# A minibinder on the helix and strands of a Nudix hydrolase domain-containing protein

The binder covered a largely nonpolar helix, the loop following it and a neighbouring pair of strands on its target, a Nudix hydrolase domain-containing protein. All structures and effects on binding described here were computed predictions, not measurements.

Target sequence: MTENKNTDSLRGALTTLNFLNRLTSDVQLMLRRPARMQYAALCYRIRKKTKALEILMITSRDTGRWVIPKGWPMQGKRAHEVAEREAYEEAGVKGHVQKSTIGYYLYQKRMDHGLKISVKVQVHALEVDDLCKHFPEEGRRQLEWVDYKEAASRVAEPSLKDLILAFGERMAAPSAPMPKAAIG

Starting binder: NNHEGETDSEKFDRIWAEFRKAFNVYLKERKKFEKHPSKKSLKRFIKALKEFLKRYRAYMKIMRH

In silico complex, binder last:
């Protein structure tokens, strides 16, 4: 009885210390990231017969505007891993995310309590392999595949329009030169 | 009170800075306690830990994801 109680107390203390150490490490990683950064996935597919490049567009839950999947930094995840997870959570996307960014855009985000902030979004291309029928935000957003020019026309942010158009022109043109820095 | 007239961007920067500062103090006081355990250093460590957790929760509250 007494020995079991002491063993349980020691195990509880070790468990608490392990949580504190993990939290400490996770916060250190979080603090090394830019304060107002998000990570997004530009989800695309190339139709085999037509070679058409299509972008998956989703609606914002807050405003109903057309956006791409994105989110805040996550504990223990690199930028492209955040983009990949957000694409799954928001759109049911499974696929192949590029480690290298294809660019950035800015938008204004309304936070809880009415706070509005300017957010810089790092974008990673994701080639879609599959769309899951069941996923965390299922039914909360409209999802639509559109050609890349239509995708650019739907988004509100000028820098996101430019990013989508540049990406689409590089990917859709079979002989278009690739920028050397764009190889991911 | 001290935050009247603050823009939304300034509020976010302030909350981030307060969180970062509290974490650094927590690390410093934790190391001091681990090197030289005492009632005084334990009290300072626990106070810093509580402040860090408070600021951590405040920062996480303004995050959407």
């Amino acid at each position: 009885m007494t020995e079991n109680k002491n063993t349980d107390s020691l195990r509880g203390a070790l468990t608490t210390l392990n949580f504190l150490n993990r939290l400490t490490s996770d916060v250190q990683l979080m603090l090394r990231r830019p304060a107002r950064m998000q990570y997004a996935a530009l989800c695309y597919r190339i139709r085999k017969k037509t070679k058409a490049l299509e972008i998956l567009m989703i609606t914002s839950r807050d405003t109903g505007r057309w956006v791409i999947p994105k989110g805040w930094p996550m504990q223990g995840k690199r930028a492209h891993e955040v983009a990949e997870r957000e694409a799954y959570e928001e759109a049911g996307v499974k696929g192949h995310v590029q480690k290298s960014t294809i660019g950035y855009y800015l938008y204004q985000k309304r936070m809880d309590h009415g706070l509005k902030i300017s957010v810089k979004v790092q974008v990673h291309a994701l080639e879609v392999d599959d769309l899951c029928k069941h996923f965390p935000e299922e039914g909360r957003r409209q999802l639509e595949w559109v050609d890349y020019k239509e995708a650019a026309s739907r988004v509100a942010e000028p820098s996101l329009k430019d990013l989508i158009l540049a990406f689409g022109e590089r990917m859709a043109a079979p002989s278009a030169p690739m920028p050397k820095a764009a190889i991911g | 009170n001290n935050h009247e007239g603050e823009t939304d961007s300034e509020k976010f920067d302030r909350i981030w800075a307060e969180f970062r500062k509290a974490f650094n103090v927590y690390l410093k006081e934790r190391k001091k306690f681990e090197k030289h355990p005492s009632k005084k250093s334990l009290k300072r460590f626990i106070k810093a830990l509580k402040e860090f957790l408070k600021r951590y929760r405040a920062y996480m509250k303004i995050m959407r994801h």

The 65-residue binder used two helices. The first ran from the target's Leu115 and Arg36 along Leu31, Val27 and Thr24 to Asn21; the second returned past the target's Leu20, Leu23 and Met30 toward Trp72 and His113. Each mutant was made from, and compared with, the current lead, initially the starting binder.

## The target helix and the interface edges

The first mutant, F19W with M63F, was predicted to bind more weakly. Binder Phe19 had rested on the target's Val27, Met30 and Leu31, and binder Met63 on target Trp72. The larger rings may have crowded these sites, but the mutant could not be placed reliably enough to tell.

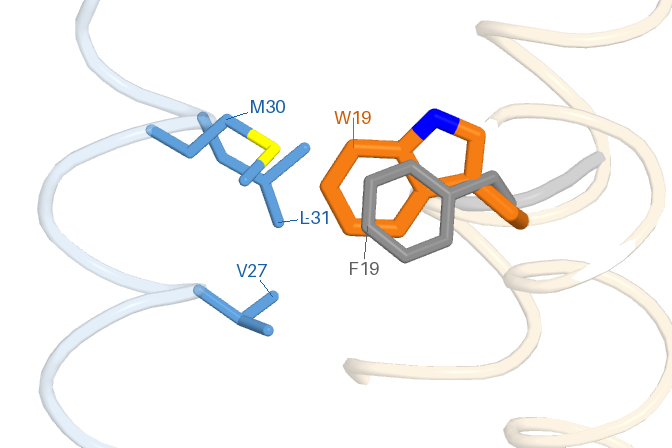
F19W overlaid on the earlier pose by target Val27, Met30 and Leu31, with the old side chain gray, the new one orange and target residues blue. These views use one predicted model apiece and draw its polar contacts as dashes; the discussion ignores those that don't recur across predictions.

F23N with F45H was expected to reduce affinity. Binder Phe23 had covered the target's Thr24, Val27, Gln28 and Leu31. In a different pose, Asn23 kept Leu31 and hydrogen-bonded to Gln28. Binder His45 met target Leu17 and hydrogen-bonded to Asn21, whereas Phe45 had only grazed Leu20. The polar contacts perhaps failed to repay the lost nonpolar cover.

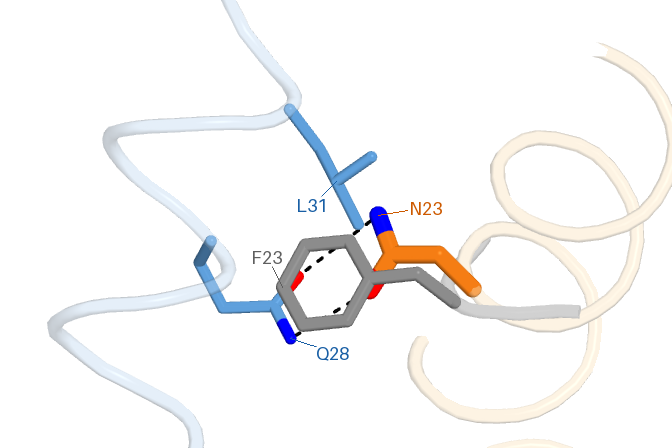
F23N near target Gln28 and Leu31, with the old binder overlaid on the new pose.

For L53A with K61R, the predicted effect was negative. Binder Leu53 had brushed target Leu23, and binder Lys61 had lain against target His113. Alanine may have weakened the binder's own helix packing, although no dependable pose emerged to support an explanation.

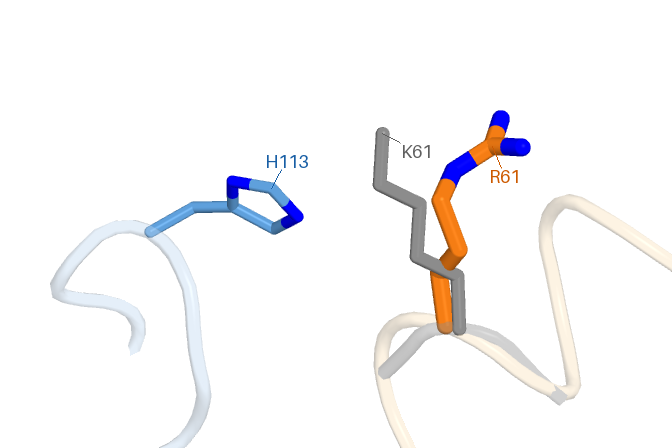
K61R beside target His113, overlaid on the earlier pose.

F12Y with L27Y left predicted affinity about the same. Binder Phe12 had sat against the target's Ala35, Arg36 and Ile117; in a shifted pose, Tyr12 met Leu106 instead. Binder Tyr27 turned leucine's faint contact with target Thr24 and Gln28 into packing, plus a hydrogen bond to Gln28. Gains and losses may have cancelled, and neither change was kept.

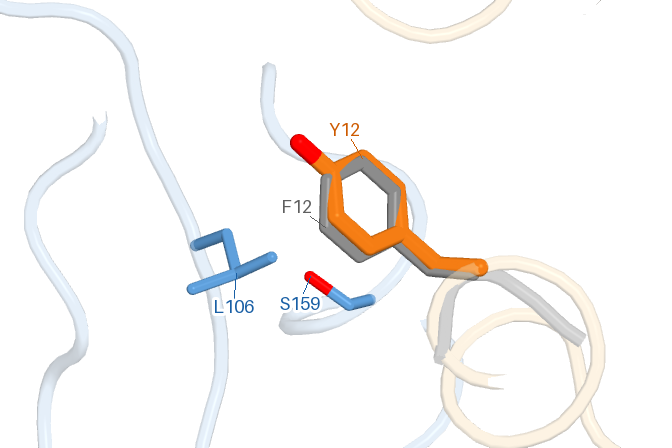
F12Y with target Leu106 and Ser159, the old binder overlaid on the new pose.

F23L with Y56R was predicted to diminish binding sharply. Both original rings had touched target Val27, and binder Tyr56 had also covered target Leu23. A charge on this nonpolar patch was a plausible cost, but the paired changes and uncertain pose left the cause open.

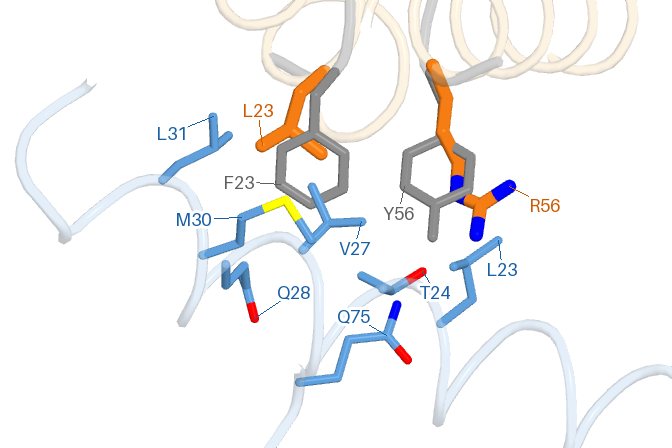
F23L and Y56R overlaid on the earlier pose near target Leu23, Thr24, Val27, Gln28, Met30 and Leu31.

Weaker binding was also predicted for F52Y with Y59N. Binder Phe52 had lain on the target's Leu23 and Val27, and binder Tyr59 on Met30. Both replacements brought more polar chemistry to greasy surfaces, a possible penalty that could not be checked without a trustworthy pose.

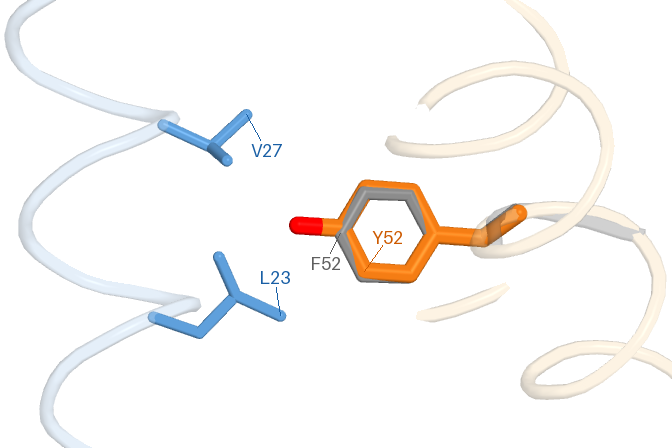
F52Y by target Leu23 and Val27, overlaid on the earlier pose.

F23M with K61E made little predicted difference and was not kept. The binder adopted another pose, with its Met23 on the target's Val27, Met30 and Leu31, while binder Glu61 lost lysine's contact with His113 and found no lasting partner. Flexible methionine seemed able to supply nonpolar cover in place of the ring.

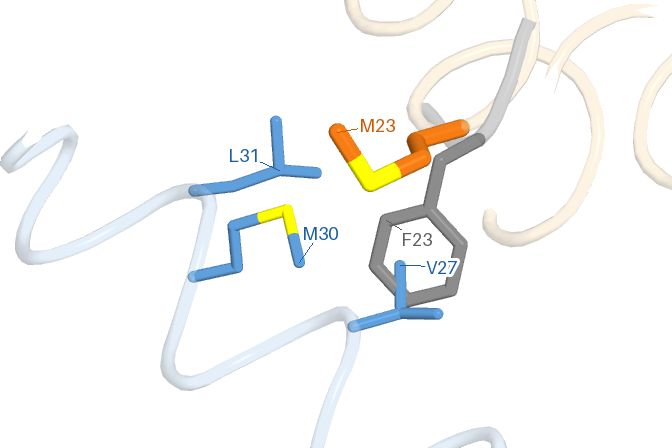
F23M against target Val27, Met30 and Leu31, with the old binder overlaid on the new pose.

K61N with I62T was likewise expected to leave affinity roughly unchanged. Binder Asn61 gave up target His113. Binder Ile62 had only skimmed target Met111, whereas Thr62 hydrogen-bonded to Ser118 in a shifted pose that also brought binder Phe12 onto the target's Leu106, Ser118 and Lys120. The current lead stayed.

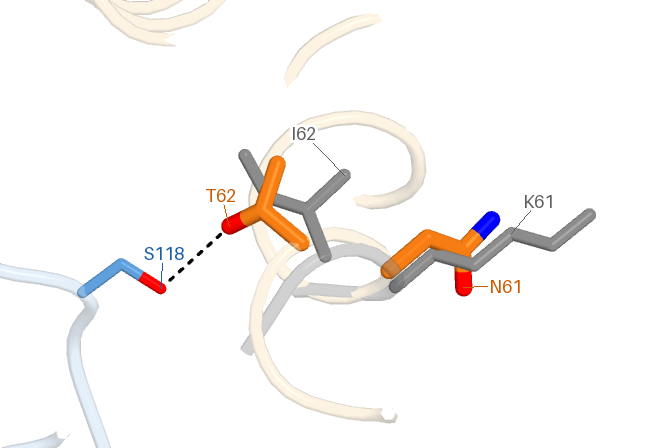
K61N and I62T with target Ser118, the old binder overlaid on the new pose.

Y26F with L27F was predicted to diminish binding. Binder Tyr26 had packed against and hydrogen-bonded to target Thr24; Phe26, lacking the hydroxyl, hardly reached it. Binder Phe27 leaned on Thr24 more than leucine had, apparently without compensating.

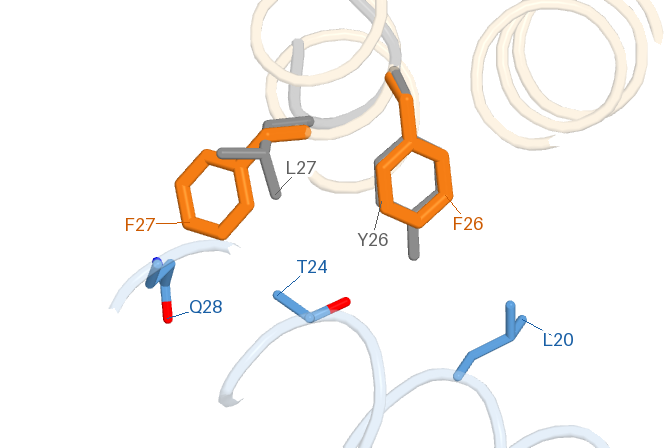
Y26F and L27F near target Leu20, Thr24 and Gln28.

## The Arg36 loop and the His113 turn

S9D with W16R was expected to enhance affinity, and this mutant became the current lead. Binder Ser9 had hydrogen-bonded to target Arg36; Asp9 formed a salt bridge with it and hydrogen-bonded to the side chain and backbone of Ser118. Binder Arg16 retained tryptophan's packing on target Leu31 and Ala35 while adding hydrogen bonds to the backbone of Met30, Leu31 and Arg33. Carbonyls exposed at a helix end suit arginine's donors, so either change could have contributed. Binder Arg20 also gained a backbone bond to target Leu31, and binder Met60 reached target Met30.

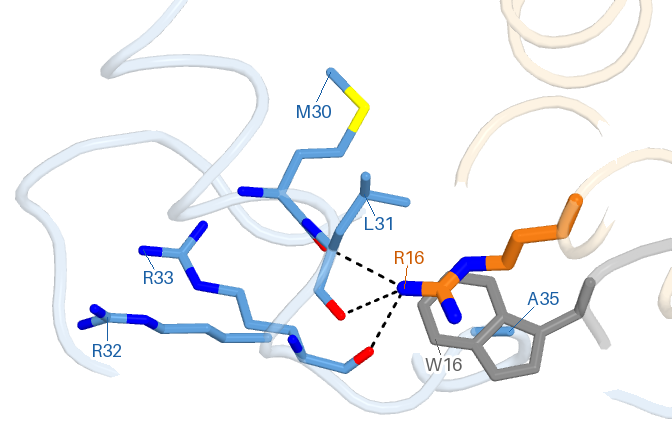
W16R beside target Met30, Leu31, Arg32, Arg33 and Ala35.

The predicted effect of A58L with K61R was positive, and both changes were carried forward. Binder Ala58 had made no lasting target contact, while Leu58 just reached His113. Binder Arg61 lay against that histidine as lysine had. Fuller cover of the ring may have helped, though the contacts changed little. K61R had also appeared in a mutant predicted to bind more weakly, so it could not be credited alone.

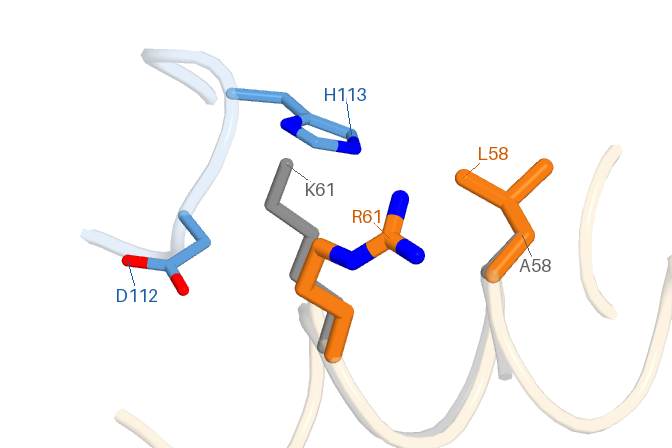
A58L and K61R near target Asp112 and His113.

F12Y with I62Y was predicted to bind far more weakly. Binder position 12 still touched the target's Arg36 and Ile117, and position 62 still touched His113 and Leu115. These unchanged contacts did not explain the result, and F12Y had been tolerated earlier with another partner and a shifted pose.

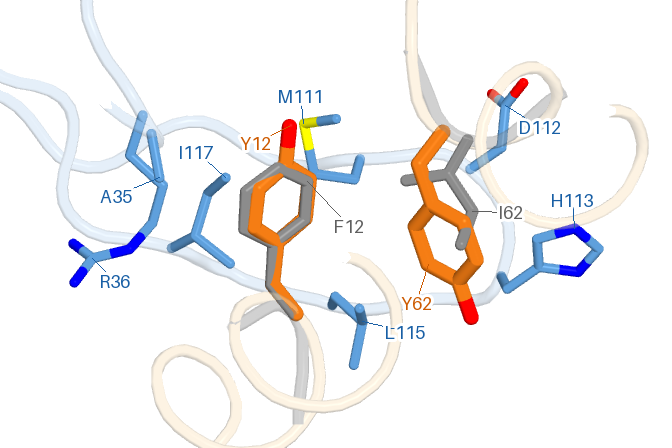
F12Y and I62Y among target Ala35, Arg36, Met111, His113, Leu115 and Ile117.

## Around Thr24 and the target strands

F23I with F45R was predicted to boost binding, making this mutant the current lead. Binder Ile23 kept the target's Thr24 and Val27 but released Gln28 and Leu31. Binder Arg45 grazed target Leu17, where phenylalanine had grazed Leu20. Binder Leu27 settled onto Thr24 and Gln28, and binder Phe19 onto Met30, although the hydrogen bonds from binder Tyr26 and Arg30 to Thr24 disappeared. The smaller isoleucine may have let its neighbours fit more closely.

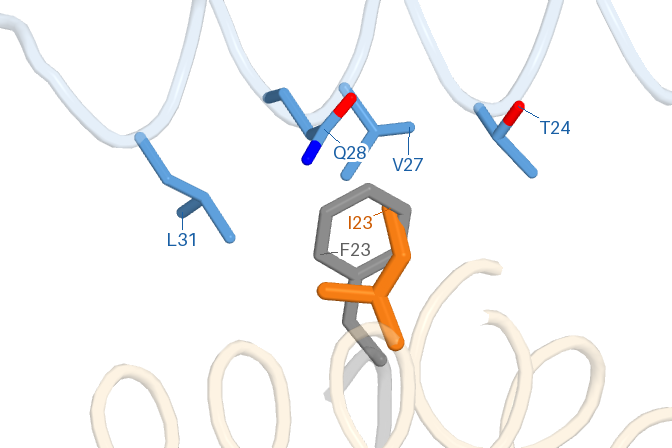
F23I by target Thr24, Val27, Gln28 and Leu31.

I23F with I62A was expected to reduce affinity greatly. Binder Phe23 regained target Gln28 and Leu31, but Ala62 only skimmed target Met111, whereas Ile62 had packed on both Met111 and Leu115. Binder Phe12, Phe19 and Tyr26 also lost their respective contacts with target Leu115, Met30 and Thr24.

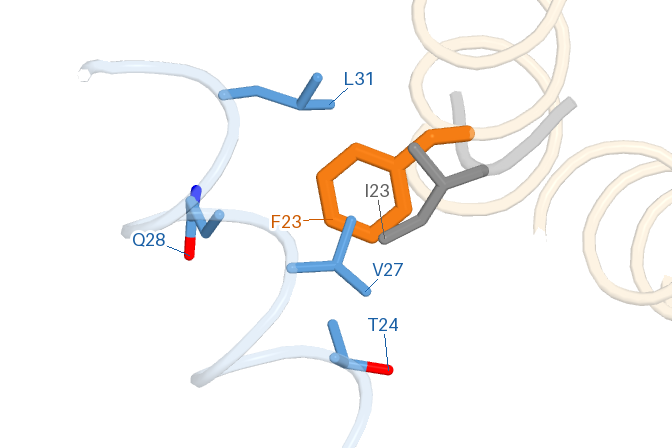
I23F beside target Thr24, Val27, Gln28 and Leu31.

H36N with I62A was also predicted to bind much more weakly. Neither residue at binder loop position 36 held a target contact, which pointed toward the shortened side chain at 62. Ala62 merely brushed target Met111 and Asp112. Binder Phe12 lost target Leu115, Leu58 lost His113, and Arg16 lost its backbone bond to Met30.

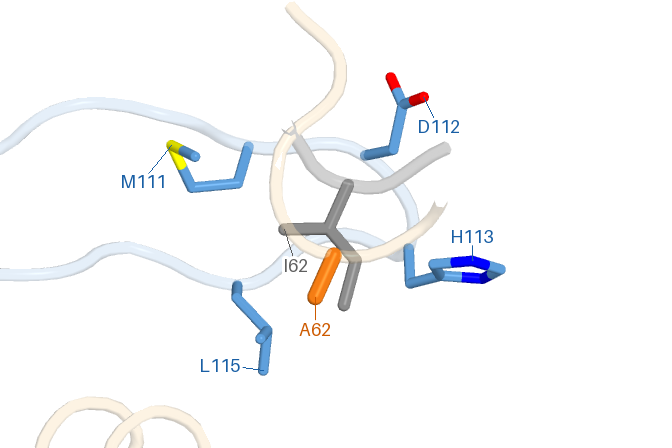
I62A with target Met111, Asp112, His113 and Leu115.

For R45F with I62A, the predicted effect was strongly negative. Binder Phe45 lost arginine's slight touch on target Leu17, Ala62 again left Leu115 uncovered, and binder Phe12, Phe19 and Tyr26 shed the same contacts as with I23F. Although never tested alone, I62A was the likeliest common cause of these similar declines.

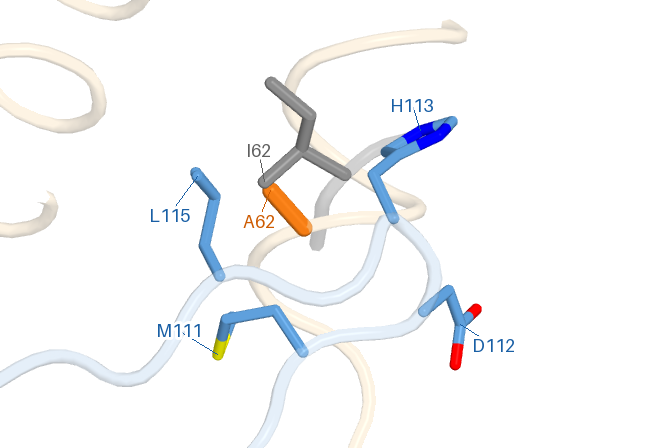
I62A facing target Met111, Asp112, His113 and Leu115.

D8G with F12D was predicted to diminish binding severely. Binder Asp8 had rested on target Leu115 and hydrogen-bonded to the Lys116 backbone, while binder Phe12 had covered the target's Arg36, Leu115 and Ile117. No reliable pose was obtained. Glycine removes side-chain bonding and can loosen a helix, and aspartate is a poor partner for nonpolar residues, so either could have been responsible.

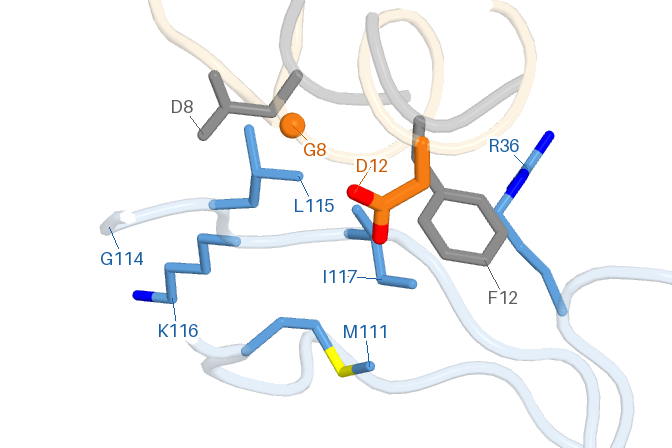
D8G and F12D overlaid on the earlier pose near target Arg36, Leu115, Lys116 and Ile117.

Much weaker binding was expected for R30V with M63T. Binder Val30 could not replace arginine's hydrogen bond to target Asn21. Binder Thr63 lost methionine's contact with target Trp72 and only grazed Met111. Binder Leu58 also left His113, and binder Ile62 and His65 left Met111, suggesting that the second helix's end had loosened.

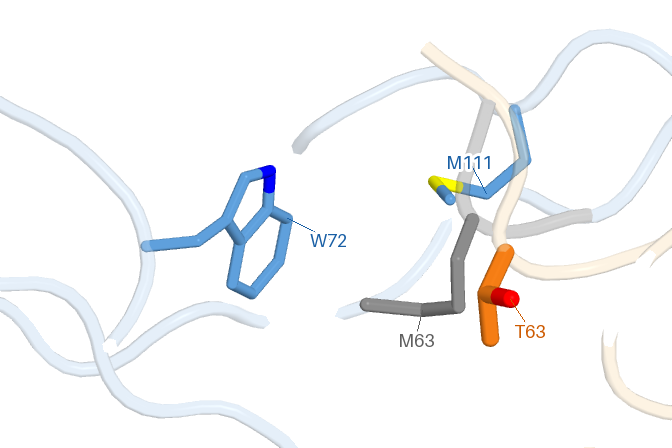
M63T near target Trp72 and Met111.

## The complete interface

The best design carried S9D, W16R, F23I, F45R, A58L and K61R. It had a confidently modelled interface and was predicted to bind far more tightly than the starting binder.

Final binder: NNHEGETDDEKFDRIRAEFRKAINVYLKERKKFEKHPSKKSLKRRIKALKEFLKRYRLYMRIMRH

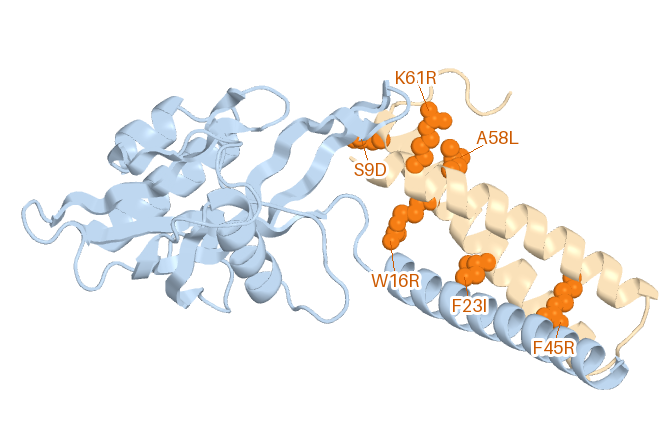
The final complex, with the target pale blue, the binder pale orange and side chains differing from the start as orange spheres.

## What the target wanted

Because changes came in pairs, these preferences remained inferences. Along the target helix, the predictions favored nonpolar cover of Leu20, Leu23, Val27, Met30 and Leu31, supplied by binder Phe19, Ile23, Leu49, Phe52, Tyr56 and Tyr59. At binder position 23, compact isoleucine featured in the best design despite touching fewer residues than phenylalanine.

Around the helix end and loop, they favored specific polar partners: binder Arg16 and Arg20 for the target backbone, Asp9 and Asp13 for target Arg36, and Asp8 for the Lys116 backbone. At the helix's other end, binder Arg30 reached target Asn21.

On the strands, they favored binder Phe12 and Ile62 enclosing target Leu115, with Leu58 and Arg61 at His113 and the long Met63 reaching nearby Trp72. The predictions argued most consistently against alanine at binder position 62. They also discouraged pairs that put charge at 12 or 56, added polarity at 52 and 59, added bulk at 19 and 63, or shortened 30 and 63.